User: How does this starting antibody Fv sit on its target, the bacterial large ribosomal subunit protein bL21?

Starting design: VH: QVQLVESGGGLIQPGGSLRLSCAASGFTISSSFMSWVRQAPGKGLEWVSVILSESLIYYADSVKGRFTISRDNSKNTLYLQMNSLRAEDTAVYYCARLRFSYLPFDYWGQGTLVTVSS VL: QSALTQPPSASGSPGQSVTISCTGTSSDVGLYYGVSWYQQHPGKAPKLMIYEVSERASGVPDRFSGSKSGNTASLTVSGLQAEDEADYYCSSVLQEPITWVFGGGTKLTVL

Target: MYAIIEVGGKQLLVKEQEVIFTEKIEGNAGEKVEFDKVLLFGDKVGRPYLEKVKVIGEIQKQSKHKKIIVYRHNAKSTHKRKLGHRQPYTRVKILEIKG

Modelled complex:
């Protein structure tokens, strides 16, 4: 049974025991998180959300995406400057979808 | 008995527009998950679009911005509006229903051929 | 986007078993949303055979079975019969954006 949730303005398809990657959610590995913005569960469709459906996850890891290196290019210069940026994300295991 | 019957295929020039229809019987389209899947002659299946609800609609990248999926409850009919057609859109277009559980394509129509050629 | 990779062809003699593979990355095959398999005879619409990796659709004989190991899903046809000669497609769902994908198809020939 699948659900669609809204997290950080994005739509994610979720299933019990599968892993998703969300924008950073506060908490440590092992802590539970509840997703309350459920757009769809099975044959039930929210308008916009299904208030009676709950998606329970467990934070597994707080991490960052690989560093993005941006070069400022100057055609007559050998001097290059590295600009690094890593977007934070949270790895979450879906424990249960209660409908 | 679930049935899906596509229509509206034909020959169209590149840049043209065409609307496909899929008449459903044996179930209510407006409360179902519906999809279009196409198959170019001699080629494999390619997913085109799905409507899960009026606010949950997804498109393949190859058609996004050109095709619009919709449905009409009063006619129990699914539509695919195809604009800015290209030669690579030439295919048999299937209407398909998704099962709520696990989202497989559990029923298919017989298809309607769209040919995009000068 | 990750493609689902299938061998373009497979073959077997009547009564034998044939396995068709469907390979993707971990995120694309069975780890998110399961794998489904479709049979298509020439000139016909596809027919759902297997969903959620291993569940048979209604009316599908139990000589059709599905499994998954790592990044590879498999469709096995045991007791091969002439009517099994067809094209076979695997399918799954991807995230971001949510999309459906098919493998390239495998033409199964019964020798």
């Amino acid at each position: 049974m699948y659900a669609i949730i809204e997290v950080g303005g994005k739509q994610l398809l979720v299933k019990e025991q599968e892993v998703i990657f969300t924008e950073k959610i506060e908490g440590n590995a092992g802590e539970k998180v509840e997703f309350d913005k459920v757009l769809l569960f099975g044959d039930k469709v929210g308008r916009p959300y299904l208030e009676k459906v709950k998606v329970i996850g467990e934070i597994q890891k707080q991490s960052k995406h690989k560093k993005i290196i941006v070069y400022r290019h100057n055609a007559k210069s050998t001097h290059k400057r590295k600009l690094g940026h890593r977007q934070p994300y949270t790895r979450v295991k879906i424990l249960e979808i209660k409908g | 008995q679930v049935q899906l019957v596509e229509s509206g295929g034909g020959l169209i020039q590149p840049g043209g527009s065409l609307r496909l229809s899929c008449a459903a019987s044996g179930f209510t389209i407006s409360s179902s998950f519906m999809s279009w899947v196409r198959q170019a002659p001699g080629k494999g299946l390619e997913w085109v679009s799905v409507i899960l609800s009026e606010s949950l609609i997804y498109y393949a990248d190859s058609v996004k911005g050109r095709f619009t999926i919709s449905r009409d409850n009063s006619k129990n009919t699914l539509y695919l509006q195809m604009n800015s057609l290209r030669a690579e859109d030439t295919a048999v277009y299937y209407c398909a229903r998704l099962r709520f559980s696990y989202l497989p394509f559990d029923y298919w129509g017989q298809g309607t051929l769209v040919t995009v050629s000068s | 986007q990750s493609a689902l990779t299938q061998p373009p062809s497979a073959s077997g003699s009547p009564g034998q078993s044939v396995t068709i593979s469907c390979t993707g990355t971990s995120s694309d095959v069975g780890l998110y949303y399961g794998v489904s398999w479709y049979q298509q005879h020439p000139g016909k619409a596809p027919k759902l055979m297997i969903y959620e990796v291993s569940e048979r659709a209604s009316g599908v004989p139990d000589r059709f079975s599905g499994s998954k190991s790592g990044n590879t899903a498999s469709l096995t046809v045991s007791g091969l019969q002439a009517e099994d000669e067809a094209d076979y497609y695997c399918s799954s769902v991807l995230q971001e954006p949510i999309t459906w994908v098919f493998g390239g198809g495998t033409k199964l020939t019964v020798l």

Expert: It lies mostly across the target's strands. H: and L: mark the binder's heavy and light chains, unprefixed residues belong to the target, and numbering runs sequentially along each chain.

H:F33, H:L52 and H:L56 gather around L40, while the heavy chain's third loop reaches Y2 and D43. L:Y33, L:V93, L:Q95 and L:I98 surround L13. Beside these largely hydrophobic patches, L:E52 and L:E96 form salt bridges with K15 and K10, respectively. All structures and outcomes here are computed predictions, with nothing measured in a lab.

User: Does H:S101→G + L:L31→Y weaken or strengthen binding to the target?

Expert: It greatly weakens predicted binding. H:S101 only grazes M1, L:L31 has no stable partner, and the variant cannot be placed reliably, so contacts do not explain the loss. Glycine may loosen the loop, or the larger tyrosine may fit poorly.

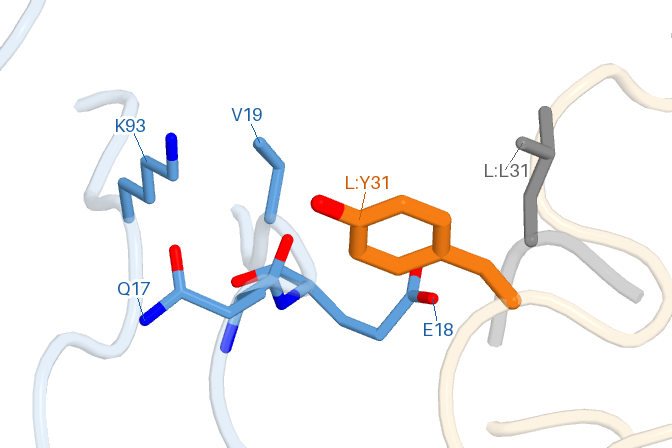
L:L31→Y overlaid on the earlier pose near Q17, E18, V19 and K93, with the old side chain gray, the new one orange and target residues blue. These views use one predicted model apiece and draw its polar contacts as dashes; the text counts only contacts that most of the models share.

User: So if I introduce H:F33→Y + L:Q95→W, does binding go down?

Expert: Yes, it is predicted to drop sharply. Originally H:F33 rests on L40, while L:Q95 lies against L12 and L13 and hydrogen-bonds to the L13 backbone. No dependable pose emerges afterward. A hydroxyl may be unwelcome beside L40, and bulky tryptophan may be unable to reproduce glutamine's bond.

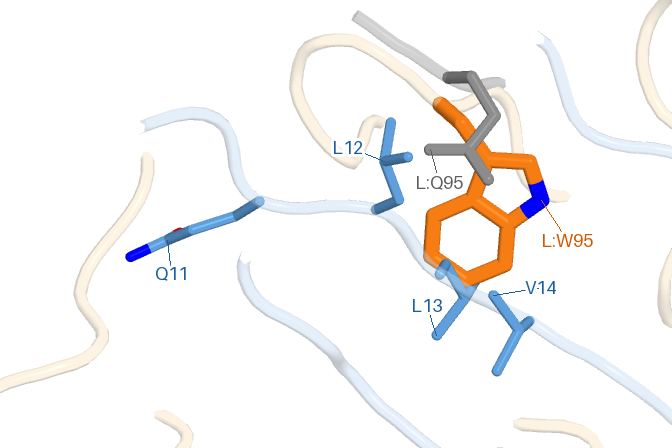
L:Q95→W on the earlier pose, beside Q11, L12, L13 and V14.

User: For H:Y58→R + L:Y32→W, which way does binding move, if at all?

Expert: Downward, in the prediction. Arginine keeps the hydrogen bond that H:Y58 makes to Q11, but tryptophan loses the contact L:Y32 has with V19. Other contacts are traded: H:L56 gains I4 and Q11, for example, while L:V93 leaves L13. Preserving the Q11 bond is apparently not enough.

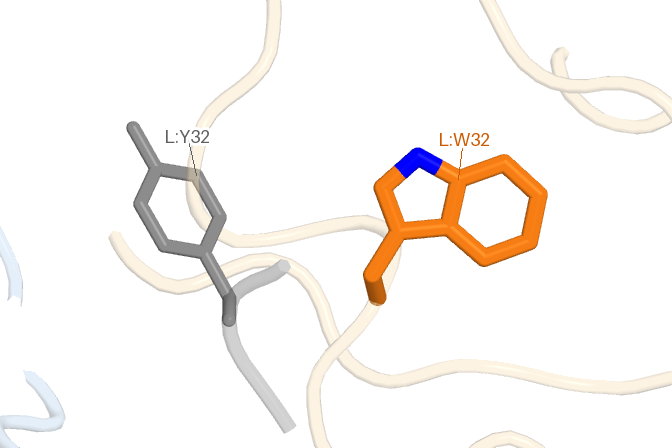
L:Y32→W with the old binder overlaid on the new pose and no target residue close enough to draw.

User: Which binds more tightly, H:L52→M + H:Y58→D or the starting design?

Expert: The starting design is expected to. Its H:L52 touches L40 and its H:Y58 bonds to Q11, whereas the variant's placement is uncertain. Aspartate may be too short to reach Q11, and flexible methionine may fit L40 less snugly.

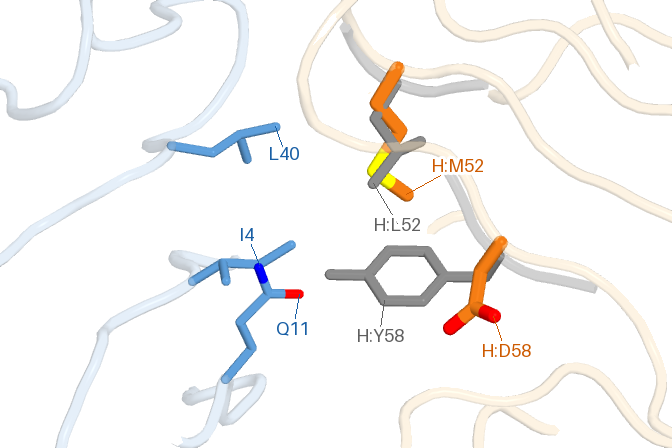
H:L52→M + H:Y58→D on the earlier pose, with I4, Q11 and L40.

User: Claim: H:L56→N + H:Y102→F makes a better binder. Agree or disagree?

Expert: Disagree; modelled binding is far worse, with no trustworthy pose. H:L56 normally covers L39 and L40, and H:Y102 leans on Y2. Putting a polar amide against leucines seems more disruptive than removing a hydroxyl, though this pair cannot separate the effects.

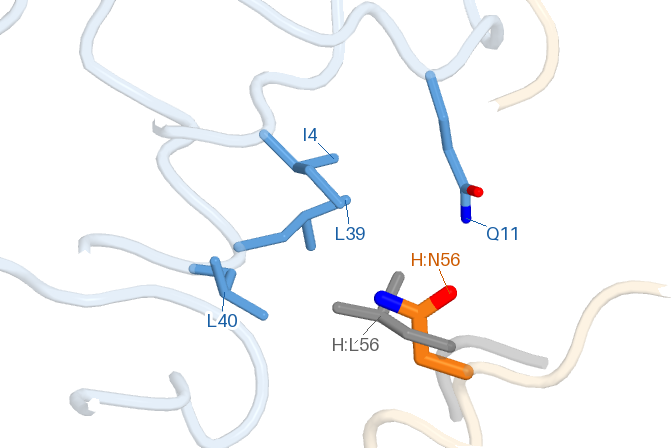
H:L56→N on the earlier pose, near I4, Q11, L39 and L40.

User: Does H:Y58→Q + H:S101→N strengthen or weaken binding?

Expert: It weakens computed binding severely. The original residues supply the Q11 hydrogen bond and a faint touch on M1; their replacements' contacts cannot be assigned. Glutamine can hydrogen-bond too, so the trouble may be the missing ring or an altered loop around H:N101.

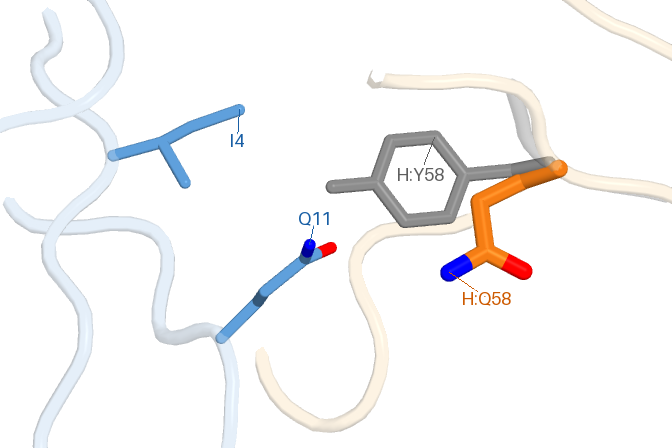
H:Y58→Q on the earlier pose, beside I4 and Q11.

User: If I introduce H:F33→Y + L:E52→Y, does binding fall?

Expert: Yes, the predicted fall is steep, and the pose is unresolved. Neutral tyrosine cannot replace the salt bridge from L:E52 to K15. H:F33→Y again brings a hydroxyl toward L40, and its presence in another large loss makes it suspect without isolating it.

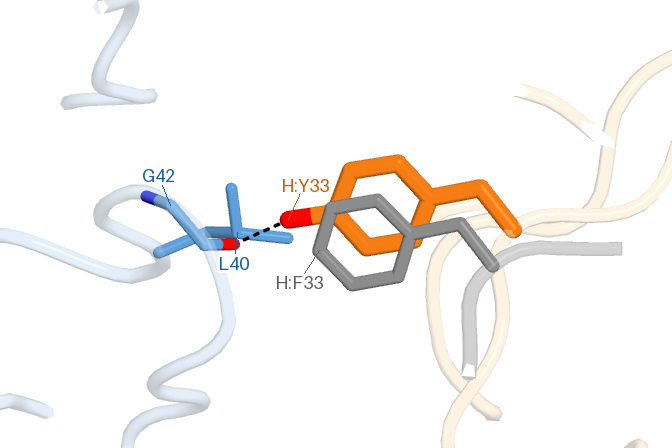
H:F33→Y beside L40 and G42.

User: For H:L56→N + H:L103→I, what is the direction of any change?

Expert: Far downward for predicted binding, leaving no reliable new contacts. H:L103 originally sits against Y2, and isoleucine's earlier branching could spoil that fit. The recurring H:L56→N also suggests that L39 and L40 prefer a hydrophobic neighbor.

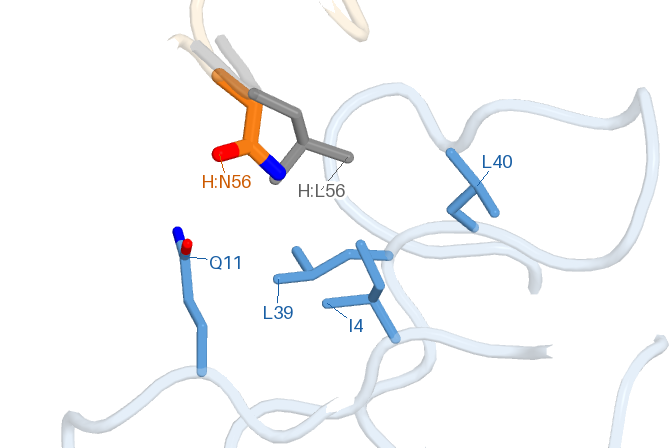
H:L56→N overlaid on the earlier pose, with I4, Q11, L39 and L40.

User: Compare H:S53→N + H:L103→G with the starting design. Which binds more tightly?

Expert: The starting design, by a wide predicted margin. There H:S53 touches V45 and H:L103 meets Y2, but the variant has no convincing placement. Glycine removes the leucine side chain entirely, plausibly leaving a gap and a floppier loop. Asparagine's share is unknown.

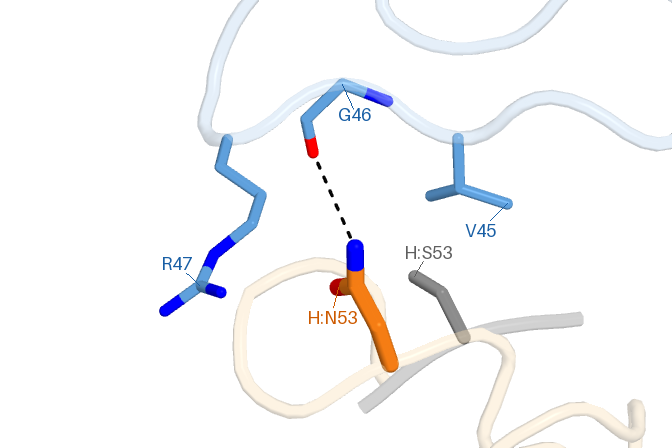
H:S53→N near V45, G46 and R47.

User: Claim: H:F33→L + H:S53→R binds better than the starting design. Agree?

Expert: Agree, it is predicted to bind far better, and it becomes the current lead. Leucine keeps the L40 contact. Arginine still touches V45 and adds hydrogen bonds to the backbone of G46 and P48, despite the nearby positive charge of R47. Its reach and hydrogen-bond donors plausibly suit this loop, though neither substitution is tested alone.

The pose also shifts. H:F100 moves its packing from D43 to Y2 and L40, while Y2 loses its packing with H:Y102 and its backbone hydrogen bond with L:Y33.

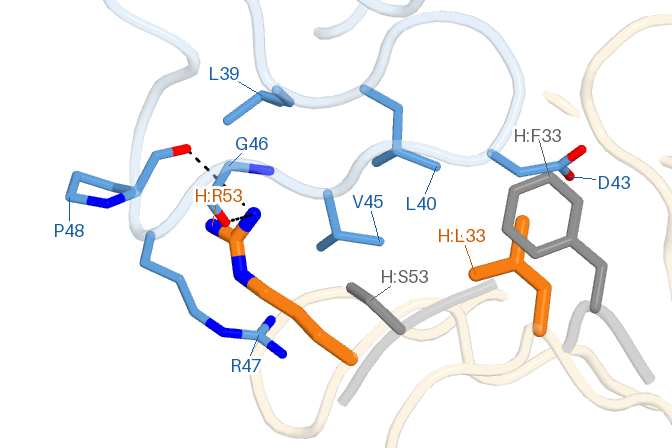
H:F33→L + H:S53→R among L39, L40, D43, V45, G46, R47 and P48.

User: So if I put H:R53→S + L:Q95→E into that lead, does binding go down?

Expert: Yes, modelled binding drops heavily, and the pose becomes uncertain. Serine is probably too short for arginine's bonds to G46 and P48. Glutamate resembles glutamine in shape but lacks its side-chain donor for the L13 backbone. Either loss could matter.

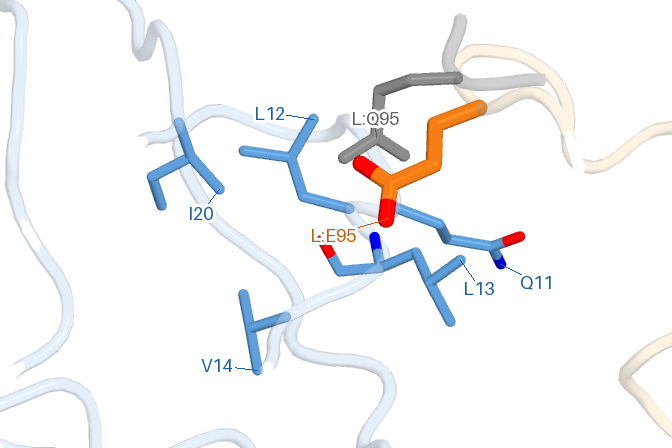
L:Q95→E on the earlier pose, with Q11, L12, L13, V14 and I20.

User: Does H:F100→V + H:Y102→V lower binding?

Expert: Yes, it is expected to. In the current lead, H:F100 nestles among Y2, A3, I4, L13, L40 and G42, with a backbone hydrogen bond to D43. Valine reaches only G42 and D43. H:102 is marginal before and after, so losing the phenyl ring that spans both hydrophobic patches is the likelier cause.

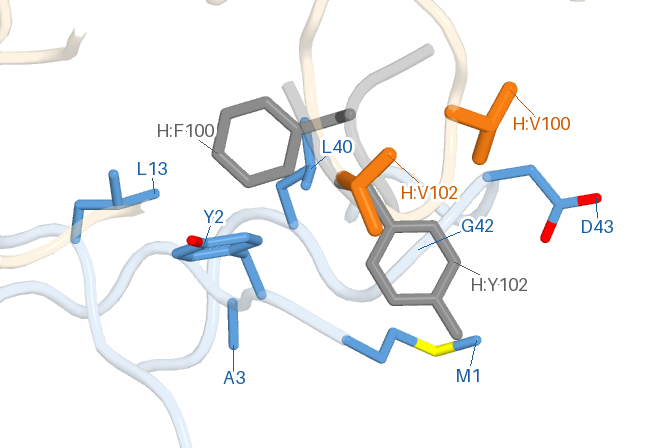
H:F100→V + H:Y102→V with M1, Y2, A3, L13, L40, G42 and D43.

User: For H:L52→F + H:R53→E, which direction does binding take, if any?

Expert: Sharply downward in the prediction, without a settled pose. Glutamate cannot donate the hydrogen bonds arginine makes to G46 and P48, even though its charge might suit R47. Phenylalanine could also crowd L40 where H:L52 fits.

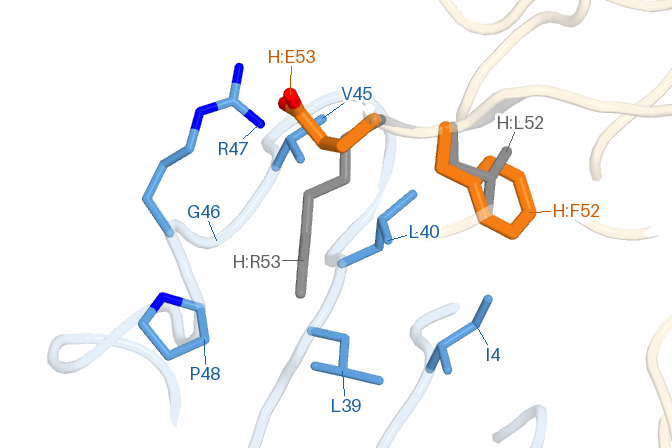
H:L52→F + H:R53→E on the earlier pose, near I4, L39, L40 and V45 through P48.

User: Which binds more tightly, H:P104→A + L:G34→T or the current lead?

Expert: The variant does, as modelled, and both substitutions carry forward. Neither proline nor alanine at H:104 holds a lasting contact. L:G34 has a backbone hydrogen bond to Y2, which threonine merely brushes.

Nearby, L:E52 gains a hydrogen bond to Y2 and L:Y33 one to the L13 backbone. L:Q95 trades its earlier L13 contacts for a bond between backbones, and H:R53 no longer sits close to R47. The benefit therefore looks indirect, perhaps from resettled loops.

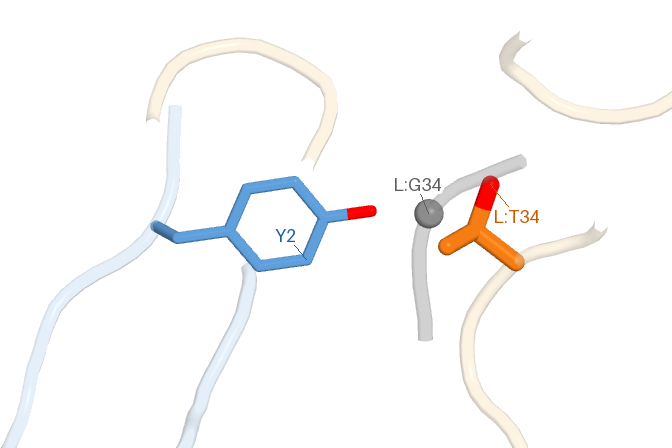
L:G34→T beside Y2.

User: Claim: H:R99→N + L:T99→I improves on the current lead. Agree or disagree?

Expert: Disagree; predicted binding is about equal, so the lead stays. Neither position engages the target consistently, before or after. H:R53 picks up packing with P48 and L:V29 with F21, with no evident net benefit.

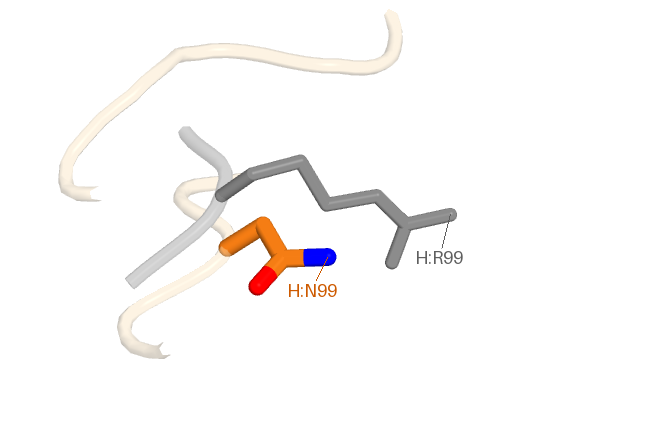
H:R99→N, with no target residue near enough to show.

User: Does H:L33→F + H:R99→N weaken or strengthen binding?

Expert: It strengthens predicted binding, and this variant becomes the current lead. H:L33 has by now lost steady contact with the target, and the larger phenylalanine restores packing on L40. H:99 remains disengaged, while H:F100 lets go of A3. Since H:R99→N also appears in the preceding neutral pair, the restored ring is the more plausible contributor.

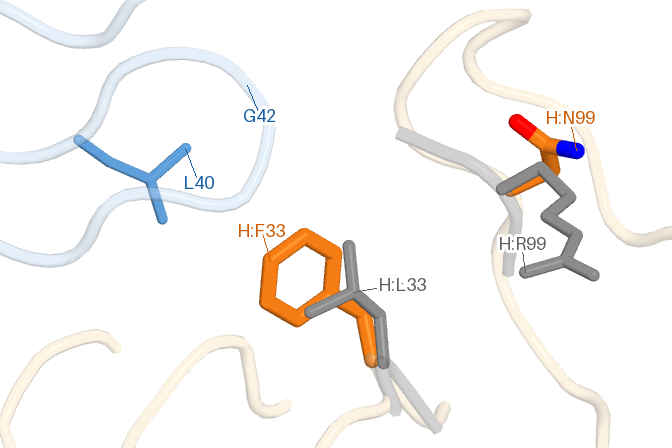
H:L33→F + H:R99→N with L40 and G42.

User: If I introduce H:Y58→Q + L:E96→M, does binding go down?

Expert: Yes, computed binding drops. H:Y58 both rests against Q11 and hydrogen-bonds to it, whereas glutamine hardly reaches it. Methionine retains the packing of L:E96 on K10 and L12, though it removes a negative charge near the lysine. Added contacts from H:R53 and H:L56 apparently do not compensate.

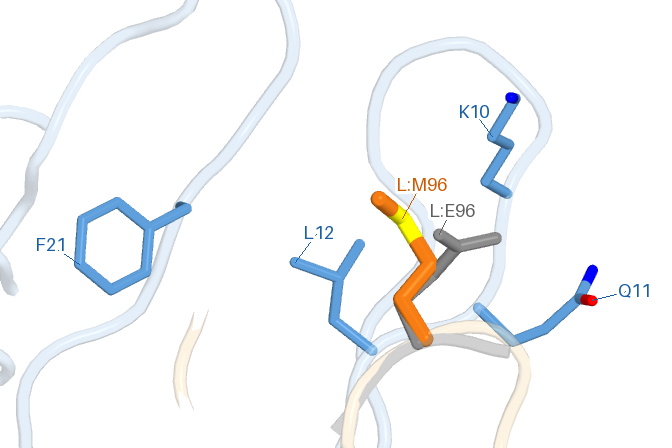
L:E96→M beside K10, Q11, L12 and F21.

User: Which design is best overall?

Expert: The one carrying H:S53→R + H:R99→N + H:P104→A + L:G34→T, with H:F33 restored. It is predicted to bind far better than the start, and its modelled interface is confident.

Final design: VH: QVQLVESGGGLIQPGGSLRLSCAASGFTISSSFMSWVRQAPGKGLEWVSVILRESLIYYADSVKGRFTISRDNSKNTLYLQMNSLRAEDTAVYYCARLNFSYLAFDYWGQGTLVTVSS VL: QSALTQPPSASGSPGQSVTISCTGTSSDVGLYYTVSWYQQHPGKAPKLMIYEVSERASGVPDRFSGSKSGNTASLTVSGLQAEDEADYYCSSVLQEPITWVFGGGTKLTVL

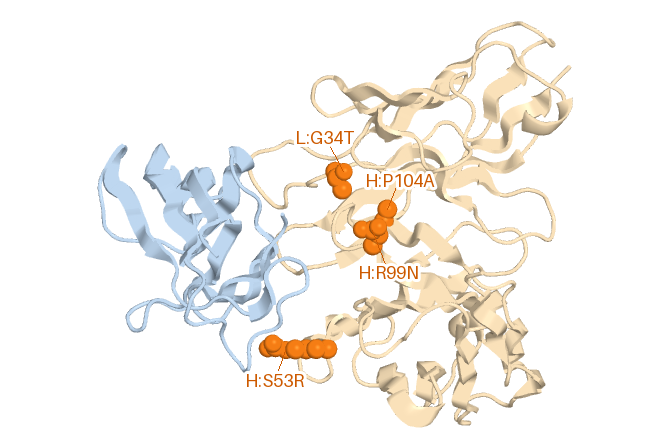
The whole final complex, with the target pale blue, the binder pale orange and side chains that differ from the start as orange spheres.

User: What does this target want from a binder?

Expert: The predictions favor hydrophobic cover over L40 and L13. H:F33, H:L52 and H:L56 serve the first patch, H:L103, L:Y33, L:V93 and L:I98 serve the second, and the large ring of H:F100 links both with Y2.

Around that core, they favor polar groups with enough reach: arginine at H:53 for the backbone of L39, G46 and P48, tyrosine at H:58 for Q11, and glutamate at L:52 for K15 and Y2. Glutamine at L:95 bonds to the backbone of L13, V19 and F21 in the final design. Alanine at H:104 with threonine at L:34 seems to help indirectly.

They disfavor added polarity beside L40, smaller side chains at H:100 or H:103, acidic replacements for the donors at H:53 and L:95, and giving up H:Y58. Because every variant pairs substitutions, these preferences for individual positions remain inferences.